Biochemist: The target is the putative HAD-hydrolase YfnB from Lachnospiraceae: MCQLYQTSLGEDCTPIHDALRVCSILHERGYKVSIITNGRSTTQHSRLSHSELTPMISDLFISEELGCQKPKKEFFDAVFSKLQISVSKALVIGDSLTSDIIGGIQYGIDTCWFNPNGSDNTMSQAPTYEIKQLSELLSIL

The starting antibody Fv, numbered sequentially along each chain, is: VH: EVQLVESGGGLVQPGGSLRLSCAASGFTLSDYGMSWVRQAPGKGLEWVSVILSSGRTKYADSVKGRFTISRHNSKNTLYLQMNSLRAEDTAVYYCARLQKGRLVWGQGTTVTVSS VL: DIVMTQSPSFLSASVGDRVTITCRASQGDRNIRVAWYQQKPGKAPKLLIYANDDLASGVPSRFSGSGSGTEFTLTISSLQPEDFATYYCQQGYKPFPMTFGQGTKLEIK

Folding the sequences together gives this model.
């Protein structure tokens, strides 16, 4: 249903502002939140296991475990095979134009570019949404 | 049950000011985008402004610099401060809750700008 | 901005008729999602359809929506006397501004 991208999980870092509240409300609205990442398996599992986000995360999709990575089509094929939902029912949320956003656009998924610093979009195509704070998802979803 | 009740409309001279209120019940206002939409007599619907859950605001070009959307979260109330009013601002103003590109509307409050 | 154009602007029909109202978006390659609203005189708009074809809670099943790309329709399968109203399409799936069609006034003979 909905994908929320990685925060500094498993590190001695603060989560992205409001991430717990936003995920909790999205869960109440009936959304499933999954993490997709190009990180290493052990690192990403450790990050999630130490996060207060753990109860809110339905699935963790890690490139090392899938054998392919964002933005490749094969990565998203594997994700949607597991989720068993229509592409039209998903939103890719991420800060990386070159993996998250271009991968979602090329696969045909609606995209939300998390752009807290107001960087310019260097791609020829625009994301479906652009947000500066995670709580803005509550106005979209 | 979601309810939105607008108030504060009235008659005002050109150049004047007016503040609209929208009392929300049945949901937490700051968990949604909240919008004002207006309808001039005999005309269609025109989006005016939004305040996102984050507190970020956006305005239609026709009202930028003159109107300010705001909210008071503990009162669960949305506001529209309208300054430098013009005859073309005459309309019914609707408060609306935004979710996934759709609106749930209040009943509206009428603003008339006339000398 | 995405301009939404409704047709017809005005429609007269009899009880029991099938009625179709069309809404066209000015941009074609967007994954636009459209909502439809009914507005009766002196009343606020009421949501009928969202996400192109999803029926809002409490709305009679004679109302349906369809379309994708740049072309969207609202259909009333068997017109009832209480269906006379003005109908608006709206896109709000993309960033602001939200934009509305100019409206279709439906009169019952």
């Amino acid at each position: 249903m909905c994908q929320l991208y990685q925060t500094s999980l498993g590190e001695d870092c603060t989560p992205i502002h409001d991430a717990l509240r936003v995920c909790s409300i999205l869960h109440e609205r009936g959304y499933k939140v999954s993490i997709i990442t190009n990180g290493r398996s052990t690192t990403q599992h450790s990050r999630l296991s130490h996060s207060e986000l753990t109860p809110m995360i339905s699935d963790l999709f890690i490139s090392e475990e899938l054998g392919c990575q964002k933005p490749k089509k094969e990565f998203f094929d594997a994700v949607f095979s597991k989720l068993q939902i229509s592409v039209s029912k998903a939103l890719v949320i991420g800060d990386s134009l070159t993996s998250d956003i271009i991968g979602g656009i090329q696969y045909g998924i609606d995209t939300c570019w998390f752009n807290p610093n107001g960087s310019d979009n260097t791609m020829s195509q625009a994301p479906t949404y652009e947000i500066k704070q995670l709580s803005e998802l509550l106005s979209i979803l | 049950e979601v309810q939105l009740v607008e108030s504060g409309g009235g008659l005002v001279q050109p150049g004047g000011s007016l503040r609209l209120s929208c009392a929300a019940s049945g949901f937490t206002l700051s968990d949604y985008g909240m919008s004002w939409v207006r309808q001039a007599p005999g005309k269609g619907l025109e989006w005016v402004s939004v305040i996102l859950s984050s507190g970020r605001t956006k305005y239609a070009d026709s009202v930028k610099g003159r109107f300010t959307i705001s909210r008071h979260n503990s009162k669960n109330t949305l506001y529209l401060q309208m300054n430098s009013l013009r005859a073309e601002d005459t309309a019914v103003y609707y408060c609306a809750r935004l979710q996934k590109g759709r609106l749930v509307w209040g009943q509206g409050t009428t603003v008339t700008v006339s000398s | 901005d995405i301009v939404m154009t409704q047709s017809p602007s005005f429609l007269s029909a009899s009880v029991g008729d099938r009625v179709t109202i069309t809404c066209r978006a000015s941009q074609g390659d967007r994954n636009i999602r459209v909502a439809w609203y009914q507005q009766k005189p002196g009343k606020a708009p009421k949501l009928l359809i969202y996400a192109n074809d999803d029926l809002a809670s409490g709305v009679p099943s004679r109302f349906s929506g369809s379309g994708s790309g740049t072309e969207f329709t609202l259909t009333i399968s068997s017109l009832q006397p209480e269906d006379f109203a003005t109908y608006y399409c709206q896109q709000g799936y993309k960033p602001f501004p939200m934009t509305f069609g100019q409206g279709t006034k439906l009169e019952i003979k």

Structural biologist: The structures here are models, so every effect on binding is a prediction rather than a measurement.

Biochemist: Does the variant with light-chain D54E, Y93H and P97I hold the target more tightly?

Structural biologist: The prediction is yes, and it becomes the template. His93 gives up the tyrosine's contacts with target Asp110, Thr128 and Tyr129, while positions 54 and 97 make no steady contact before or after. Light-chain Asn31 gains a hydrogen bond to target Thr128, and light-chain Phe96 packs against target Ile140, so the benefit may be indirect.

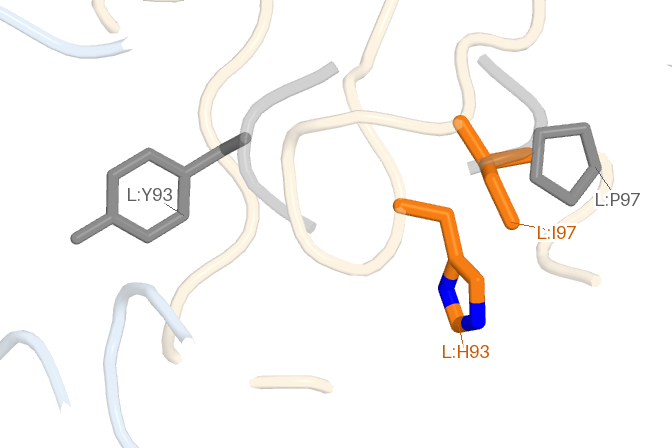
Light-chain Y93H and P97I, old binder overlaid on the new pose, with old side chains gray, new ones orange and no target residue (blue elsewhere) near enough to draw. Here and below, any dashes link polar atoms that lie close in one sampled model; the text counts only contacts that most of the models share.

Biochemist: I'm worried heavy-chain Y32V and G33S with light-chain R30I might wreck binding. Should I be?

Structural biologist: Yes, predicted binding falls sharply, with no reliable pose. In the template's CDR-H1, Tyr32 lies against target Arg29 and the Gly33 backbone bonds to target Ser139; light-chain Arg30 only grazes the target. Disturbing CDR-H1 is a plausible cause.

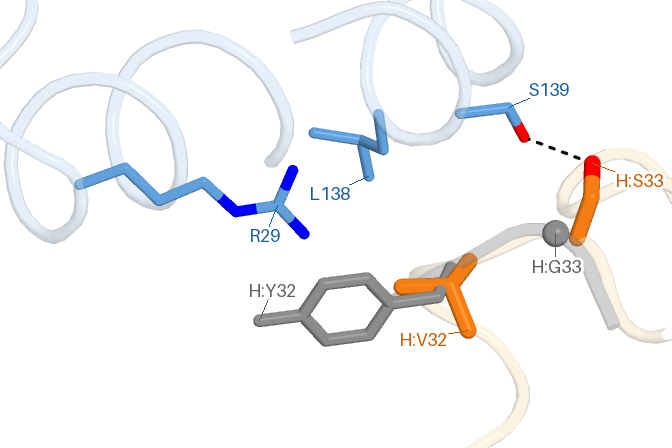
Heavy-chain Y32V and G33S with target Arg29, Leu138 and Ser139.

Biochemist: Do heavy-chain D31M and S54L with light-chain R33V improve or worsen binding?

Structural biologist: They worsen it greatly in the model, which finds no convincing arrangement. Hydrophobic side chains cannot reproduce the salt bridges from Asp31 to target Arg21 and Arg33 to target Asp110, or Ser54's hydrogen bond to target Glu136.

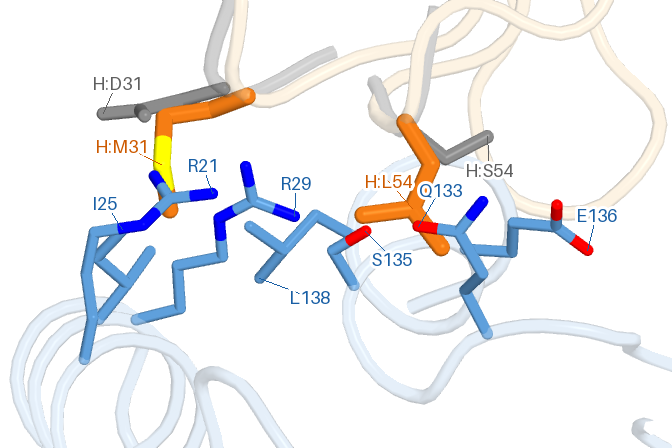
Heavy-chain D31M and S54L overlaid on the earlier pose, near target Arg21 and Glu136.

Biochemist: Is the variant with heavy-chain D31N and S53R plus light-chain R30Y expected to keep, gain or lose binding?

Structural biologist: It is likely to lose a great deal, and its placement is uncertain. Asparagine lacks the charge that pairs with target Arg21. Arginine may be too bulky where Ser53, in CDR-H2, hydrogen-bonds to target Ser139 and the Ser135 backbone.

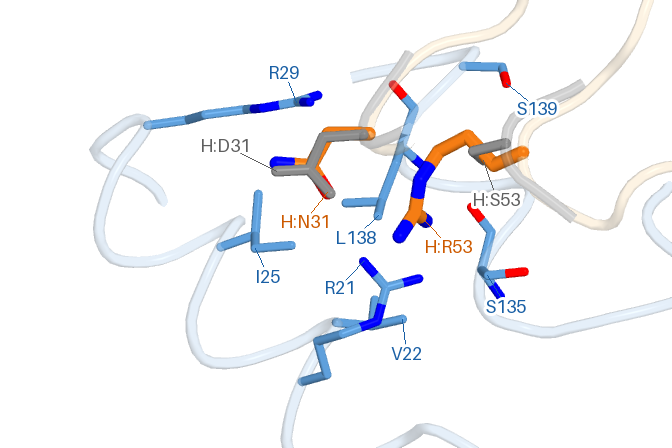
Heavy-chain S53R and D31N overlaid on the earlier pose, near target Arg21, Ser135 and Ser139.

Biochemist: Heavy-chain L98N with light-chain P95I and F96R would impair recognition. True?

Structural biologist: True, and severely, by the prediction. Position 98 only brushes the target either way. Ile95 adds packing against target Glu136 and Ile140, but Arg96 loses the phenylalanine's contact with Ile140, a hydrophobic residue that probably suits a ring better than a charge.

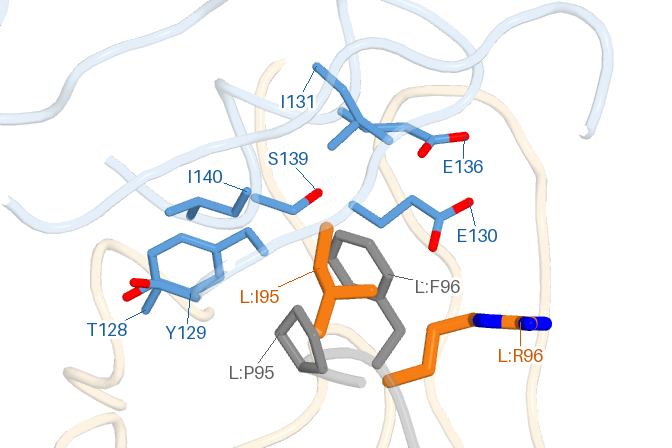
Light-chain F96R and P95I with target Glu136, Ser139 and Ile140.

Biochemist: Do heavy-chain G33L and L52V tighten the grip?

Structural biologist: Seemingly not; the modelled grip loosens. Leu33 keeps the backbone bond to target Ser139, but the shorter Val52 no longer reaches target Glu136. Heavy-chain Ser53 also loses two hydrogen bonds, suggesting that the loops settle differently.

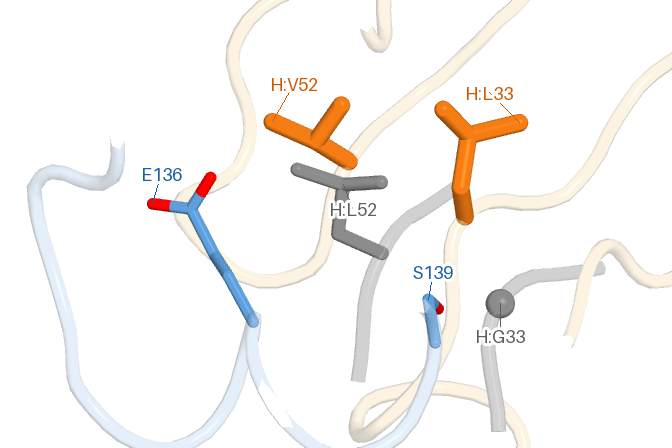
Heavy-chain G33L and L52V with target Glu136 and Ser139.

Biochemist: Should I worry about heavy-chain K100R with light-chain K94G and P95T?

Structural biologist: No, they should enhance binding, and this becomes the template. Arg100, in CDR-H3, keeps the backbone bond to target Ile140 and adds packing against target Leu141. Gly94 just skims the target and Thr95 has no steady contact, but light-chain Asp29 and Arg30 now engage target Ala126. No substitution can be credited alone.

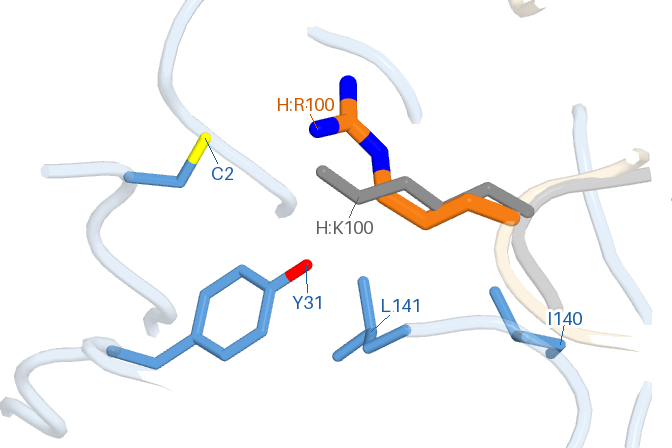
Heavy-chain K100R with target Tyr31, Ile140 and Leu141.

Biochemist: Can you tell me whether heavy-chain G101D with light-chain D29N improves or worsens binding?

Structural biologist: Neither; the prediction looks neutral, so the template stays. Gly101 hardly meets the target, whereas Asp101 hydrogen-bonds to and packs against target Tyr129, without evident net benefit. Position 29 keeps its backbone bond to target Ala126.

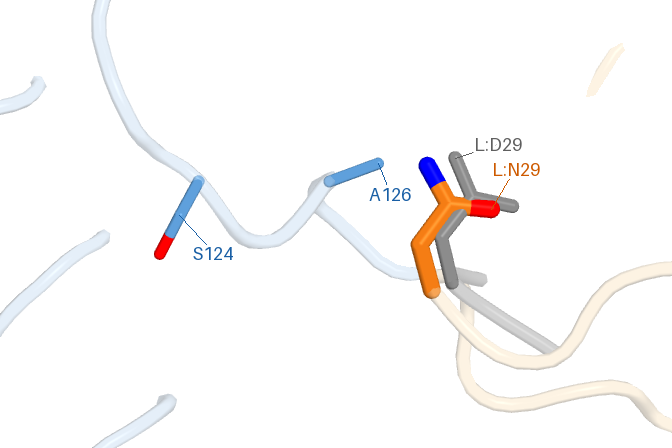
Light-chain D29N with target Ser124 and Ala126.

Biochemist: Would heavy-chain S54D and G101N keep, gain or lose binding?

Structural biologist: They are likely to lose it heavily. Ser54's hydrogen bond to target Glu136 gives way to two neighboring negative charges, which probably repel. Asn101 makes no lasting contact, and heavy-chain Gly33 loses its bond to target Ser139.

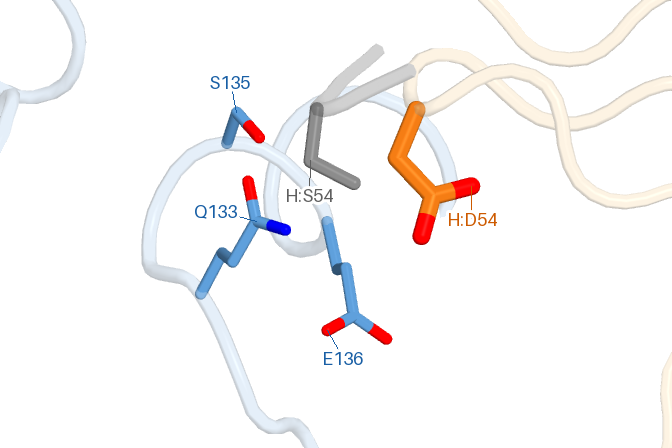
Heavy-chain S54D with target Gln133, Ser135 and Glu136.

Biochemist: Heavy-chain Y32F and S53M with light-chain F96N would impair recognition. True?

Structural biologist: True; predicted recognition drops steeply and no dependable pose emerges. Phe32 retains a ring that could meet target Arg29. However, Met53 lacks the hydroxyl that bonds to the target, and Asn96 lacks the ring that covers target Ser139 and Ile140.

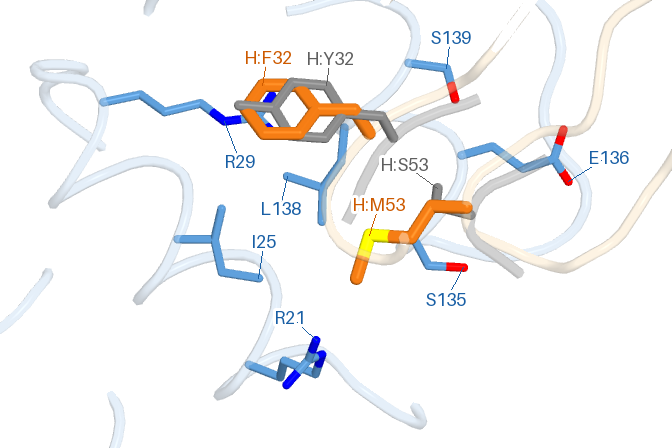
Heavy-chain S53M and Y32F with target Arg29, Ser135 and Ser139.

Biochemist: Does heavy-chain G33S with light-chain H93I hold on more tightly?

Structural biologist: Seemingly not; the computed grip is far looser. Ile93 packs against target Tyr129, which histidine only grazes. Ser33 touches target Ser139 but loses glycine's backbone bond, hinting that even a small side chain fits awkwardly here.

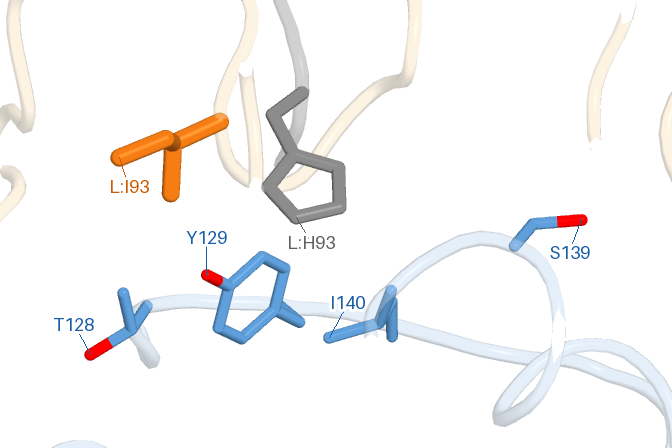
Light-chain H93I with target Thr128, Tyr129 and Ile140.

Biochemist: Might heavy-chain S54Q and R56H wreck binding?

Structural biologist: Yes, it is predicted to worsen greatly. Gln54 still lies against target Gln133 and Glu136 but loses the hydrogen bond. The shorter, mostly neutral His56 loses arginine's salt bridge to Glu136. That leaves this acid without either polar partner, which probably outweighs removing a positive charge near target Lys132.

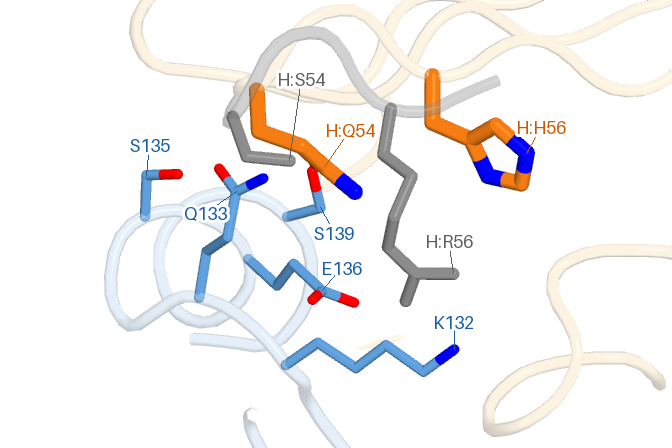
Heavy-chain S54Q and R56H with target Lys132, Gln133 and Glu136.

Biochemist: Do light-chain D29N and R33I improve or worsen binding?

Structural biologist: They improve predicted binding, making this the template. Asn29 keeps the backbone bond to target Ala126. Ile33 trades the salt bridge with target Asp110 for packing against target Thr128, which light-chain Asn31 now joins. D29N also appears in the neutral variant, so R33I seems the likelier contributor, though it is never tried alone.

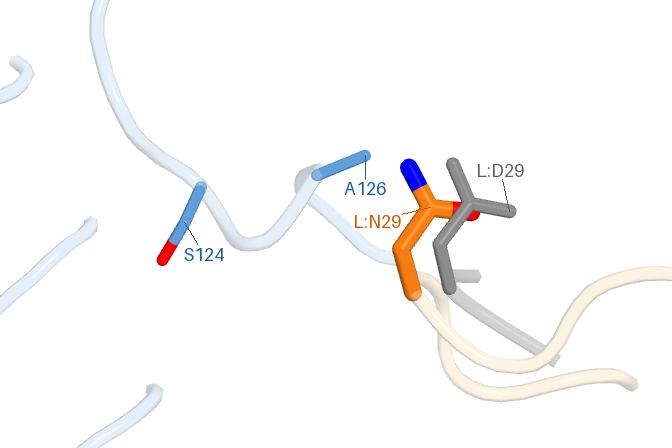
Light-chain D29N with target Ser124 and Ala126.

Biochemist: What is expected of heavy-chain G33F with light-chain I33V and H93Y: binding kept, gained or lost?

Structural biologist: Likely lost, by a wide margin. The smaller Val33 lets go of target Thr128, although Tyr93 regains its bond to target Asp110. Phe33 presses against target Glu136 and Ser139, the pose shifts, and heavy-chain Leu52 leaves Glu136, perhaps displaced by the ring.

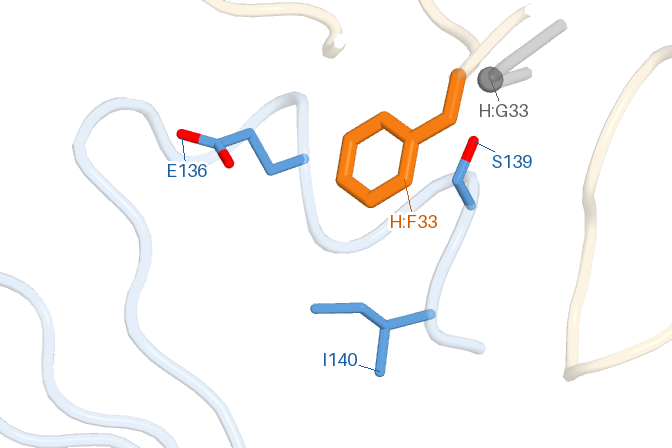
Heavy-chain G33F with target Glu136, Ser139 and Ile140.

Biochemist: Heavy-chain G33R with light-chain F96N would impair recognition. True?

Structural biologist: True, drastically so in the model, which cannot settle on a pose. A long, charged side chain replaces the glycine beside target Ser139, and the aromatic cover on target Ile140 goes. Either could be responsible.

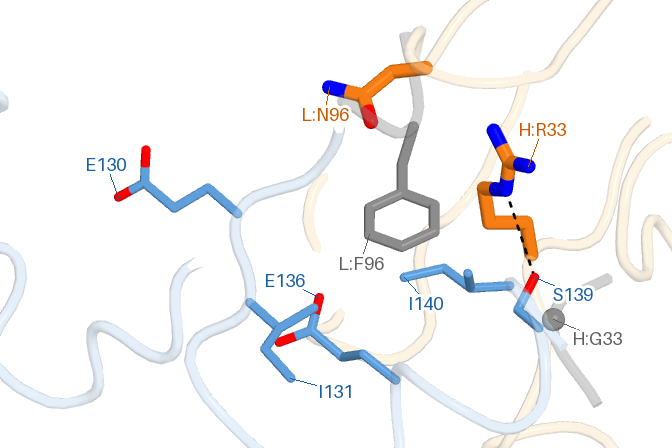
Light-chain F96N and heavy-chain G33R with target Glu136, Ser139 and Ile140.

Biochemist: Does heavy-chain R100E with light-chain H93Y strengthen the hold?

Structural biologist: Seemingly not; the predicted hold weakens. Glu100 keeps the backbone bond to target Ile140 and adds a hydrogen bond to target Tyr31, but loses the packing against target Leu141, which may matter more. Tyr93, like the histidine, only brushes target Tyr129.

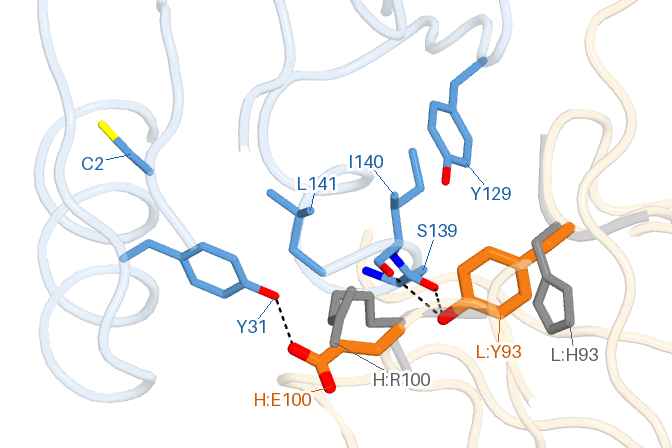
Heavy-chain R100E and light-chain H93Y with target Tyr31, Tyr129, Ile140 and Leu141.

Biochemist: Which design comes out best?

Structural biologist: The one carrying heavy-chain K100R and light-chain D29N, R33I, D54E, Y93H, K94G, P95T and P97I. It is predicted to bind far better than the start, with a confidently modelled interface: VH: EVQLVESGGGLVQPGGSLRLSCAASGFTLSDYGMSWVRQAPGKGLEWVSVILSSGRTKYADSVKGRFTISRHNSKNTLYLQMNSLRAEDTAVYYCARLQRGRLVWGQGTTVTVSS VL: DIVMTQSPSFLSASVGDRVTITCRASQGNRNIIVAWYQQKPGKAPKLLIYANDELASGVPSRFSGSGSGTEFTLTISSLQPEDFATYYCQQGHGTFIMTFGQGTKLEIK

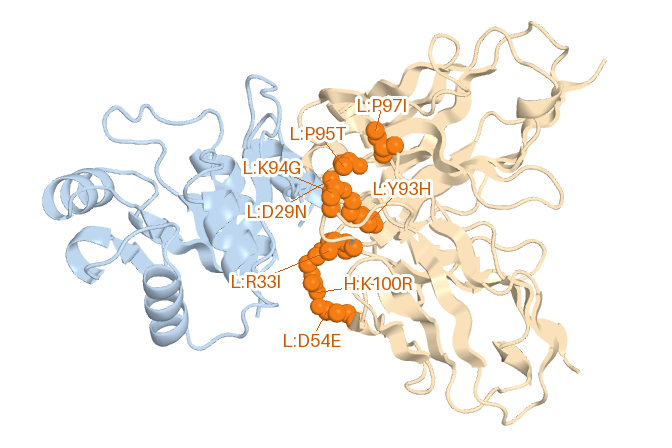
The final complex, target pale blue and binder pale orange, with side chains that differ from the start as orange spheres.

Biochemist: What does this target want from a binder?

Structural biologist: The predictions favor a close fit to its C-terminal helix. On the heavy chain, that means glycine at 33 and serine at 53 bonding to target Ser139, with Leu52, Ser54 and Arg56 offering packing, a hydroxyl and a positive charge to target Glu136. They also favor acidic Asp31 opposite target Arg21, aromatic Tyr32 against target Arg29, and long Arg100 along target Ile140 and Leu141.

On the light chain, they favor aromatic Phe96 over target Ile140, hydrophobic Ile33 against target Thr128, and polar Asn31 beside target Asp110. The best model also has backbone bonds from Asn29 and Gly94 to target Ala126 and Glu130, and a salt bridge from Glu54 to target Lys89.

They disfavor any tested side chain at heavy-chain 33, bulk at heavy-chain 53 or 54, an acid facing target Glu136, and polar replacements for light-chain Phe96. Because substitutions always come in groups, each of these preferences remains an inference.